Variants of a minibinder against thioredoxin-dependent peroxiredoxin

The surface covered by this 76-residue minibinder is a largely helical patch of thioredoxin-dependent peroxiredoxin, bordered by loop and strand residues. All structures and binding changes described here are computed predictions, not measurements.

Target sequence: MALTIGDKIPEILGTDQAGKEVKTSDFKGQKFILYFYPKDNTPGCTAEACNFRDNFYELRKAGYEIVGVSVDDEKSHIKFIEKYELPFPLISDKDKVLVEEFGIWAEKTLAGKKYMGTLRSTFLIDENGVIEQVFTPKEIKAKEHAEQILDWLTELKNKNKK

Starting binder: QEYAFSREEAERKGEELKAFFRKDPGIKKVSFAVLPSKKPEGRGLSSLYPNLGGRYLILEELVRKYPEARRILEEQ

A model of the two together, with the target as the first chain:
């Protein structure tokens, strides 16, 4: 059920903040980061989004577009983008289709209370819509996640050079 | 190379790029964003991110695809 390295992602990704349907085929020939976060305007999710914004140039130079996904609606995403000046789209997964397809809609605990939520996860998508790398909730450091990705790309490049 | 400008310069170049690309009938929507530079040596400077149809570009990508934009970016 869960998607992992080597799997193709779904063609229909959802709607961006302007209500436009976003499809994996829109990115044919283009690598992108598909990152999932629990909820707009929370401290960790804000730190993560701002960190991607602040590293937008370096990630694009490394060949990656950025796409965020949360279960918030389009109006929430518009406000989040405007407030923090995010230069990338946010997909609304209100019906949880994408988080369930990726296997990251799960039981979480906060202050002893259990609830369902999105597991913070990041998928690097190659030019053909295939997952080339996954960062799990335990691996992600929200405030420096873009740097984690850039470091991984540098390590990969160095190993390929020998 | 990262292009960096004063905020006023970045806004002016953004408007010049809009005017330039608006003349291209194949480009339906033109906008841009100006964000502060996060580099220490770029304190007080801004980066310009044009948007030619839904996703923001860095200026190196813009110039690669549309070489004539280089003049606008490099003009004093």
């Amino acid at each position: 059920m869960a998607l992992t390295i080597g799997d193709k992602i779904p063609e229909i990704l959802g709607t961006d903040q302007a209500g436009k349907e976003v499809k994996t085929s829109d990115f044919k020939g283009q690598k992108f980061i598909l990152y999932f976060y629990p909820k707009d305007n929370t401290p960790g999710c804000t730190a993560e989004a701002c960190n991607f914004r602040d590293n937008f140039y370096e990630l694009r130079k490394a060949g990656y577009e950025i796409v965020g996904v949360s279960v918030d609606d389009e109006k929430s995403h518009i406000k989040f983008i405007e407030k923090y000046e995010l230069p990338f789209p946010l997909i609304s997964d209100k019906d949880k289709v994408l988080v369930e397809e990726f296997g990251i809609w799960a039981e979480k605990t906060l202050a002893g209370k259990k609830y369902m939520g999105t597991l913070r996860s990041t998928f690097l998508i190659d030019e053909n819509g295939v997952i080339e790398q996954v960062f799990t909730p335990k691996e992600i450091k929200a405030k420096e996640h873009a740097e984690q990705i850039l470091d991984w790309l540098t390590e990969l490049k160095n190993k390929n050079k020998k | 190379q990262e292009y960096a400008f004063s905020r006023e310069e970045a806004e002016r170049k953004g408007e010049e790029l809009k005017a330039f690309f608006r003349k291209d009938p194949g480009i339906k929507k033109v906008s841009f964003a100006v964000l502060p530079s996060k580099k220490p040596e770029g304190r007080g400077l801004s980066s310009l991110y044009p948007n030619l149809g839904g996703r923001y570009l860095i200026l190196e990508e813009l110039v690669r695809k549309y070489p004539e934009a280089r003049r606008i970016l490099e003009e004093q």

Each round mutates the baseline, the best design so far, and is compared with it. Residues belong to the binder unless marked as the target's.

1. Is E2K+K39R+I58Q better, worse or tied with the starting baseline? Result: Far worse in predicted binding. In the baseline's loops, I58 rests against target Y57 and R60, E2 meets target Y57 near the like-charged target E58, and K39 grazes that glutamate. The variant cannot be placed reliably. A polar glutamine may spoil the isoleucine's hydrophobic packing, but the three mutations are not separated.

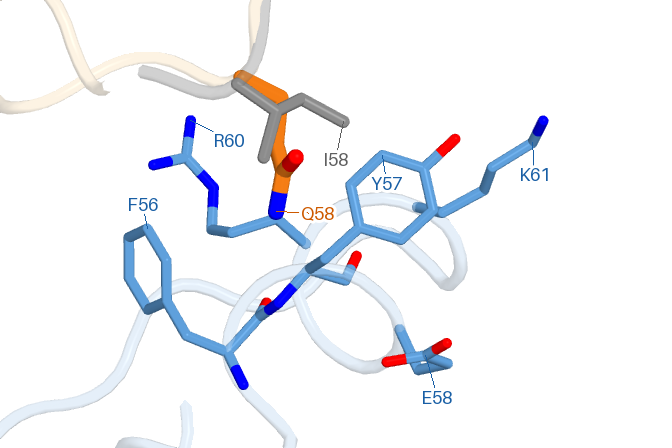
I58Q laid onto the earlier pose, with the old side chain gray, the new one orange and target residues, including Y57 and R60, blue. Each close-up shows one of several predicted models, with close polar atoms joined by dashes; the text counts only contacts that most of the models share.

2. Which is predicted to bind more strongly, Y49W or the baseline? Result: The baseline. Y49, on the second strand, lies against target F56. Tryptophan is also aromatic, but its larger ring system may not fit there; the variant's position is too uncertain to confirm this.

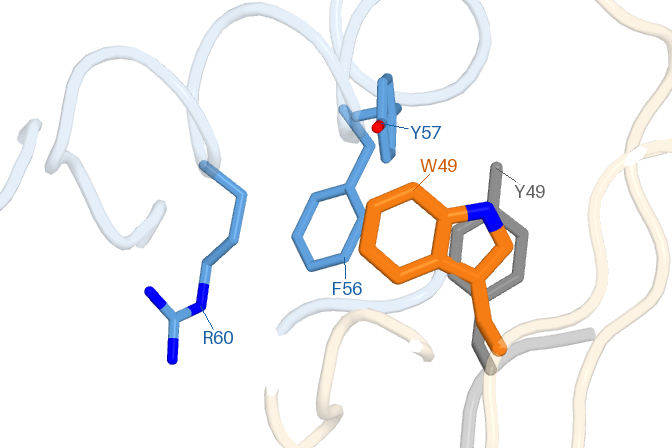
Y49W beside target F56, Y57 and R60.

3. Would I58W+E60N be expected to leave this design better or worse at binding the target? Result: Worse. I58 and E60, the latter on the second helix, both touch target Y57, and E60 hydrogen-bonds to it. No dependable pose emerges, and either added bulk at 58 or shorter reach at 60 could be responsible.

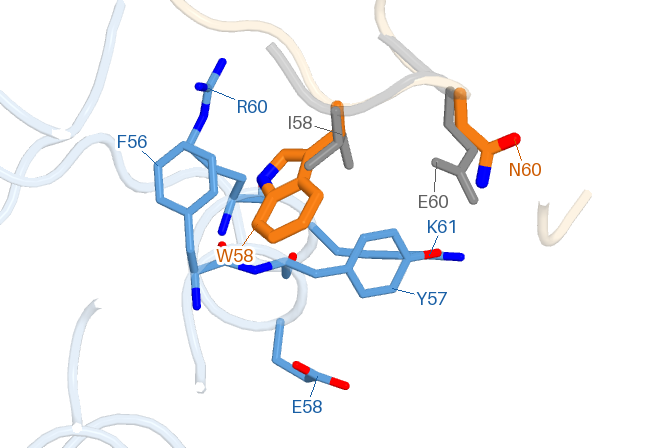
I58W+E60N laid onto the earlier pose near target Y57 and R60.

4. Does K38R+E60K rate as better, worse or a tie? Result: Worse, as modelled. Loop residue K38 lies against target D54, and arginine keeps its charge. E60K reverses the charge of a hydrogen-bond partner of target Y57, making it the likelier cause, though the variant's contacts are unresolved.

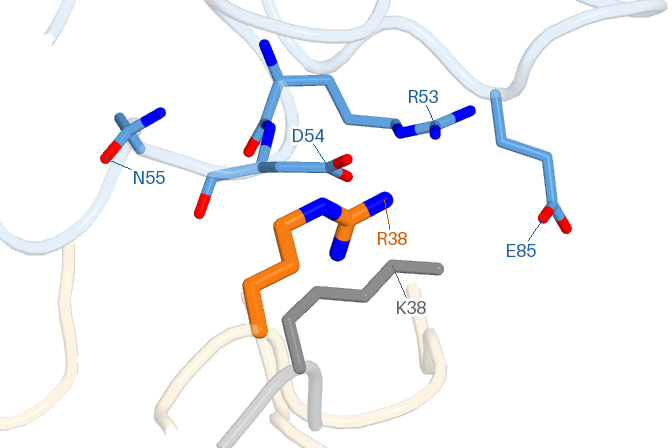
K38R laid onto the earlier pose near target R53 and D54.

5. Which should bind more strongly, Y56A+L57W or the baseline? Result: The prediction favors the baseline. Loop residue Y56 nestles against target F56 and P87 and has a backbone hydrogen bond with target R60, which L57 only brushes. The variant has no clear placement; perhaps a tryptophan next door cannot replace the lost ring.

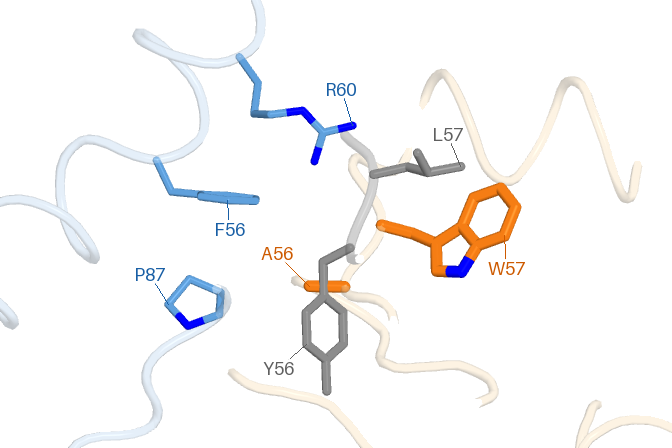
Y56A+L57W with target F56, R60 and P87.

6. Would Q1I+Y56F+I58V help or hurt predicted binding? Result: It would hurt. Q1, at the chain's start, has no lasting target contact. The other mutations remove a hydroxyl beside target F56 and P87 and a carbon beside target Y57 and R60. Such trims may loosen the fit, but no reliable pose shows it.

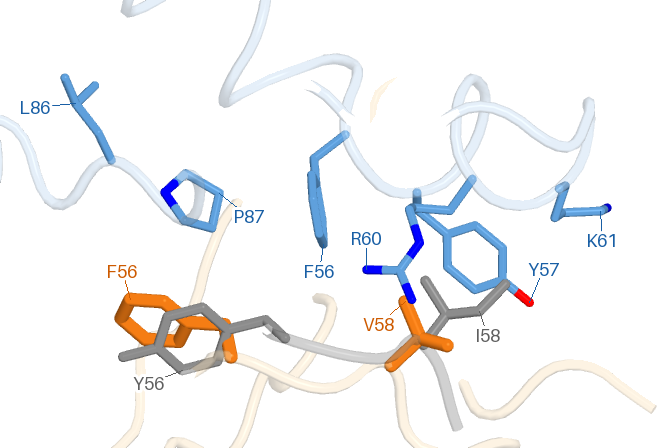
Y56F+I58V among target F56, Y57, R60 and P87.

7. Is E60I better, worse or a tie? Result: Far worse in predicted binding. Isoleucine's side chain cannot make the hydrogen bond that E60 forms with target Y57. Although the new contacts are uncertain, this single mutation suggests that glutamate's polarity and reach matter, consistent with rounds 3 and 4.

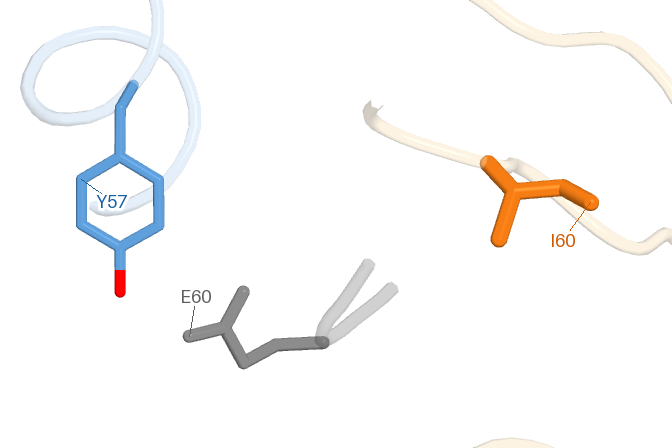
E60I laid onto the earlier pose beside target Y57.

8. Which is predicted to bind more strongly, E2A+G42R or the baseline? Result: The variant, by a wide margin, and it becomes the baseline. A2 only skims target Y57, while Q1 now leans on that ring, and the negative charge near target E58 is gone. Loop position 42 has no stable contact before or after. Less repulsion may help, but neither mutation is tested alone.

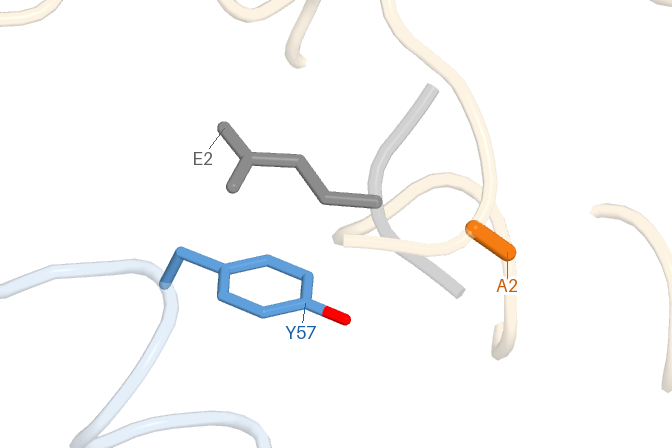
E2A beside target Y57.

9. Would Y56V be expected to give a better or a worse binder? Result: Far worse. Valine still touches target F56 and P87, the backbone hydrogen bond with target R60 reappears, and I58 gains contact with target F56. These contacts do not explain the loss; possibly a small branched side chain covers the patch less fully than a ring.

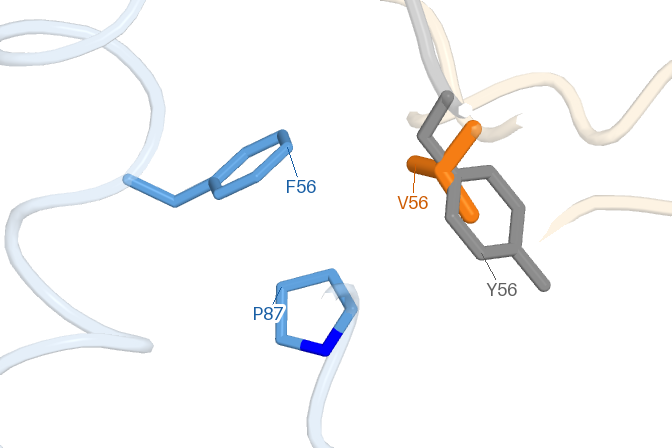
Y56V with target F56 and P87.

10. Does L35Y rate as better, worse or a tie? Result: Far worse, as modelled. L35, on the first strand, fits against target R53, E85 and P87. Tyrosine keeps the last two and hydrogen-bonds to the backbone of target E85, but loses target R53. Y56 also regains its backbone bond with target R60. Leucine's fit seems worth more than the added bonds.

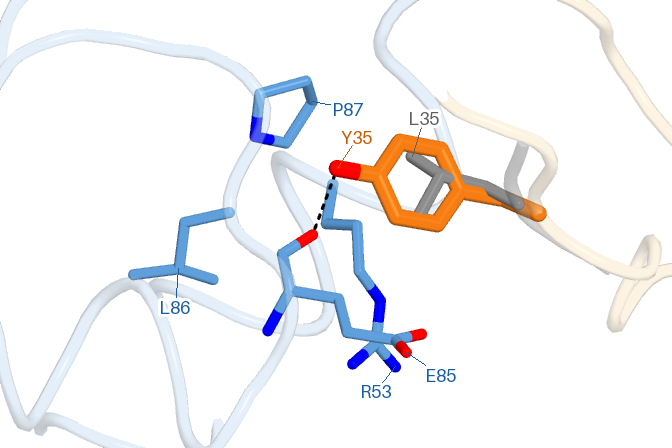
L35Y among target R53, E85, L86 and P87.

11. Which should bind more strongly, E11R or the baseline? Result: The baseline is predicted to be stronger. Neither glutamate nor arginine holds a target contact from this position on the first helix, so the contacts leave the effect of this charge reversal unexplained.

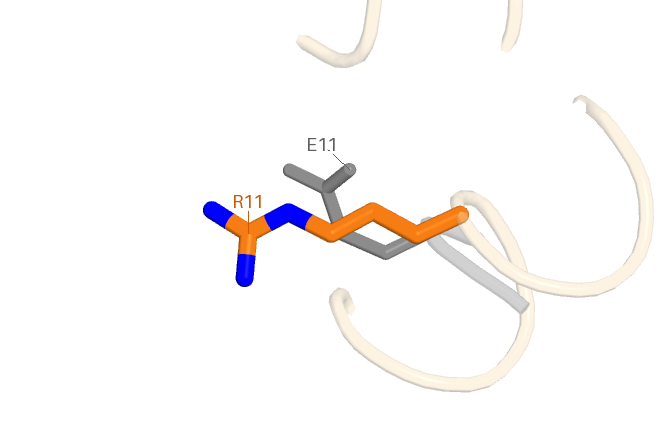
E11R, with no target residue near enough to draw.

12. Would L35K help or hurt predicted binding? Result: It would hurt greatly. Lysine brings a positive charge to where leucine meets target R53, E85 and P87, and the variant has no trustworthy pose. Repulsion from the arginine is possible, but together with round 10 the simpler inference is that a compact hydrophobic side chain fits best.

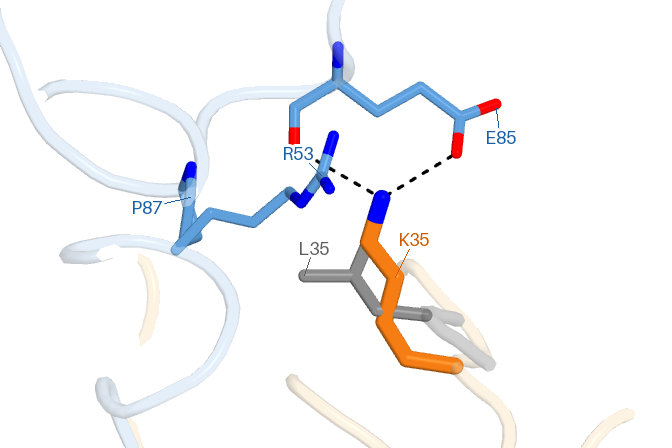
L35K with target R53, E85 and P87.

13. Is Y56Q+I58E better, worse or a tie? Result: Far worse in predicted binding. In the baseline, Y56 covers target F56 and P87, while I58 meets target Y57, R60 and K61. The variant's placement is unresolved. Two flexible polar side chains probably suit these rings poorly, despite the positive charges nearby.

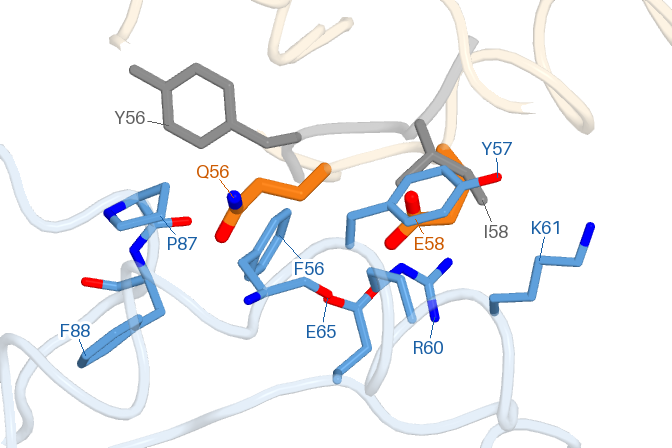
Y56Q+I58E laid onto the earlier pose near target F56, Y57, R60 and P87.

14. Which is predicted to bind more strongly, I58Y or the baseline? Result: The baseline, by far. Isoleucine's place against target Y57, R60 and K61 may be too tight for a ring, as the tryptophan in round 3 also suggests. Without a firm pose, crowding remains an inference.

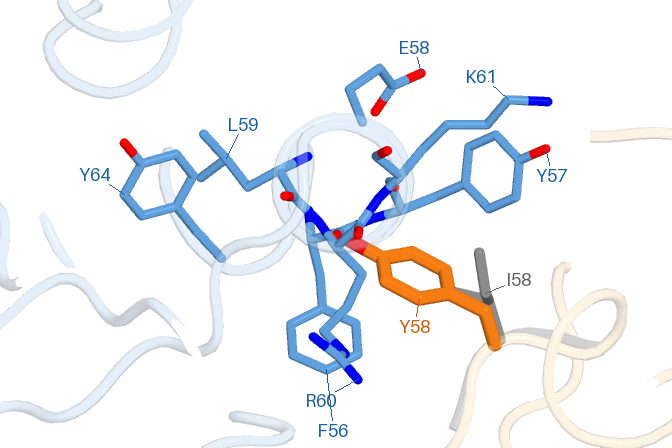
I58Y laid onto the earlier pose near target Y57, R60 and K61.

15. With A33R, would the design be expected to bind the target worse or better? Result: Better, and the mutation joins the baseline. A33, on the first strand, has no consistent target contact. Arginine forms a salt bridge with target E82, lies along target E85 and hydrogen-bonds to the backbone of target L86. Its length and charge plausibly extend the interface to this acidic edge. Meanwhile, Y56 gains a backbone bond with target R60, and I58 reaches target F56.

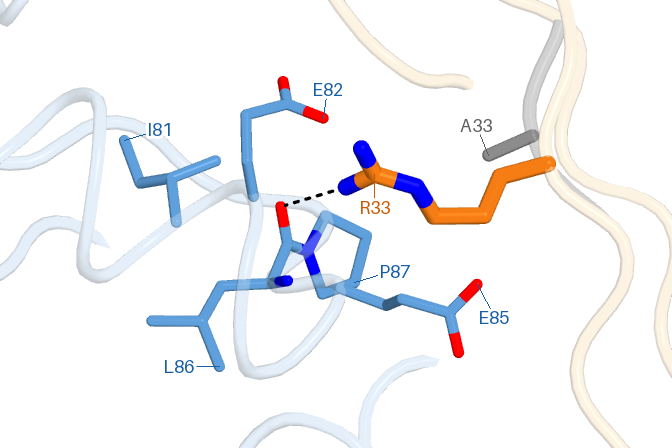
A33R with target E82, E85 and L86.

16. Does A4F rate as better, worse or a tie? Result: Far worse, as modelled. Neither side chain engages the target steadily from this loop position. The binder shifts, however, and I58 loses contact with target K61, so the harm may be indirect.

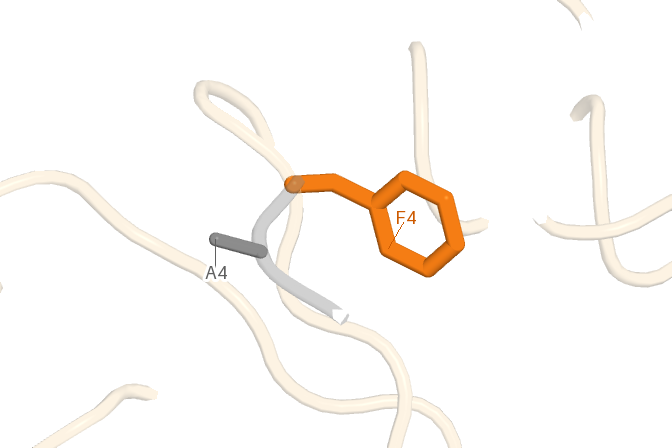
A4F, with the old binder laid onto the new pose and no target residue near enough to draw.

17. Which should bind more strongly, A2E+A4F+S47N or the baseline? Result: The prediction heavily favors the baseline. There, A2 rests on target Y57, while A4 and second-strand S47 have no lasting target contact. The variant cannot be positioned with confidence, so contacts do not identify the cause.

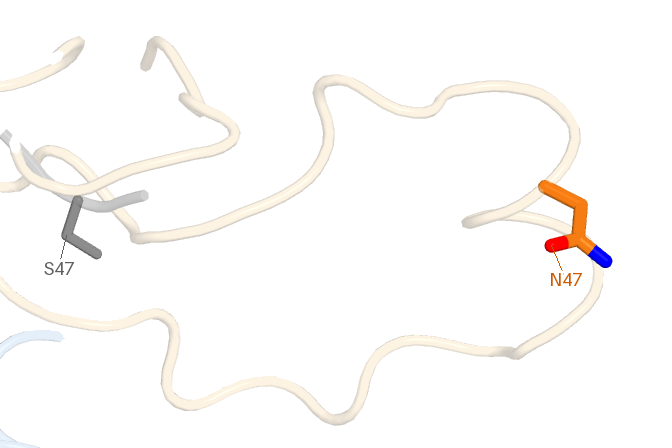
S47N laid onto the earlier pose, with no target residue near enough to draw.

18. Would A2E+A4F+G53N help or hurt predicted binding? Result: It would help, and all three mutations enter the baseline. E2 keeps alanine's contact with target Y57 and adds a salt bridge to target K61. F4 now also lies against target Y57, and loop position 53, previously without a stable contact, grazes target K20. K39 gains contact with target E58, while R33 loses its hydrogen bond to target L86. This variant differs from round 17 only at 47 and 53, so adding N53, keeping S47 or both may let E2 and F4 settle against the target.

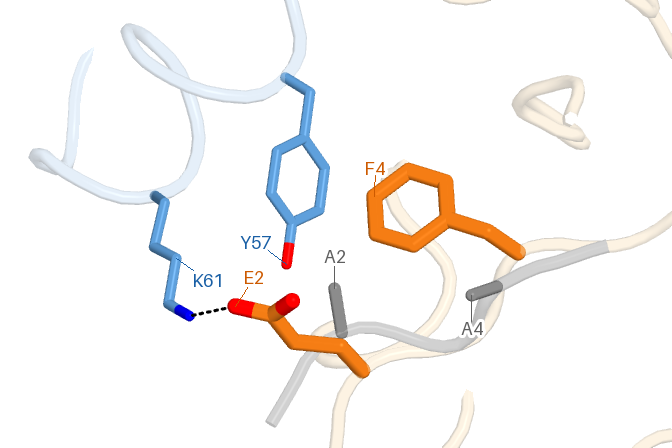
A2E+A4F with target Y57 and K61.

19. Is E2M+Y49W+Y56G better, worse or a tie? Result: Far worse in predicted binding. Methionine cannot keep E2's salt bridge with target K61, tryptophan enlarges the ring against target F56 and Y57, and glycine removes the ring against target F56 and P87. Any of these could contribute, and the new arrangement is uncertain.

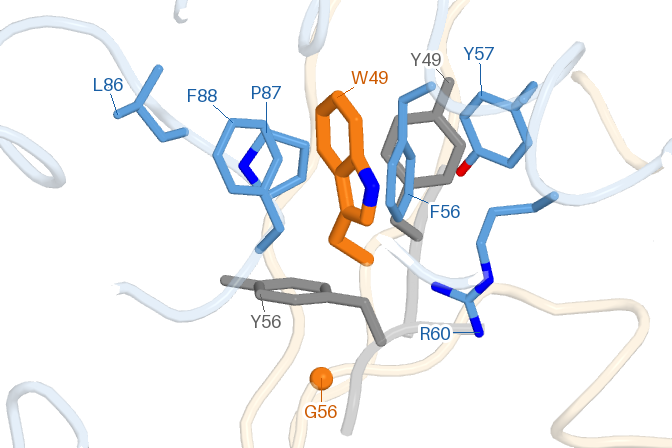
Y49W+Y56G among target F56, Y57, R60 and P87.

The best design overall comes from round 18 and is predicted, with a confidently modelled interface, to bind far better than the start. It carries A4F+A33R+G42R+G53N, with position 2 back at glutamate.

Final binder: QEYFFSREEAERKGEELKAFFRKDPGIKKVSFRVLPSKKPERRGLSSLYPNLNGRYLILEELVRKYPEARRILEEQ

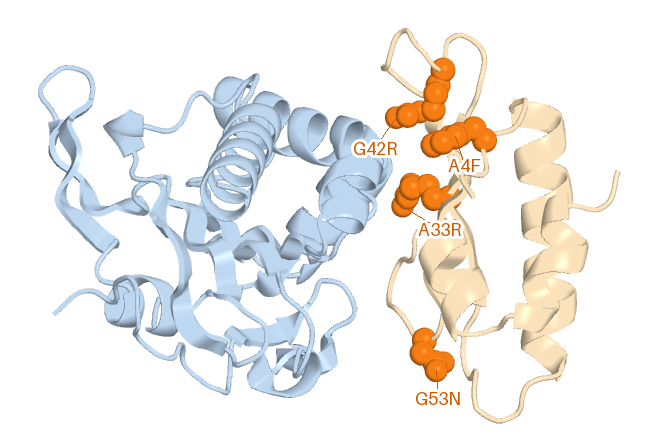
The final complex, with the target pale blue, the binder pale orange and side chains that differ from the start as orange spheres.

The predictions favor a close fit around target F56, Y57 and P87: tyrosines at binder positions 49 and 56, isoleucine at 58, leucine at 35, and glutamate at 60 to hydrogen-bond with target Y57. Around this core they favor a long, positive side chain at 33, which in the final model lies along target E85, L86 and P87. That model also pairs opposite charges: E2 with target K61, R42 with target E58, R55 with target E65 and E61 with target R60. E2 and F4 are favored only in context, alongside S47 and N53.

The predictions argue against a smaller side chain at 56, a larger ring at 49, aromatic or polar replacements at 58, tyrosine or lysine at 35, arginine at 11, and giving up the glutamate at 60.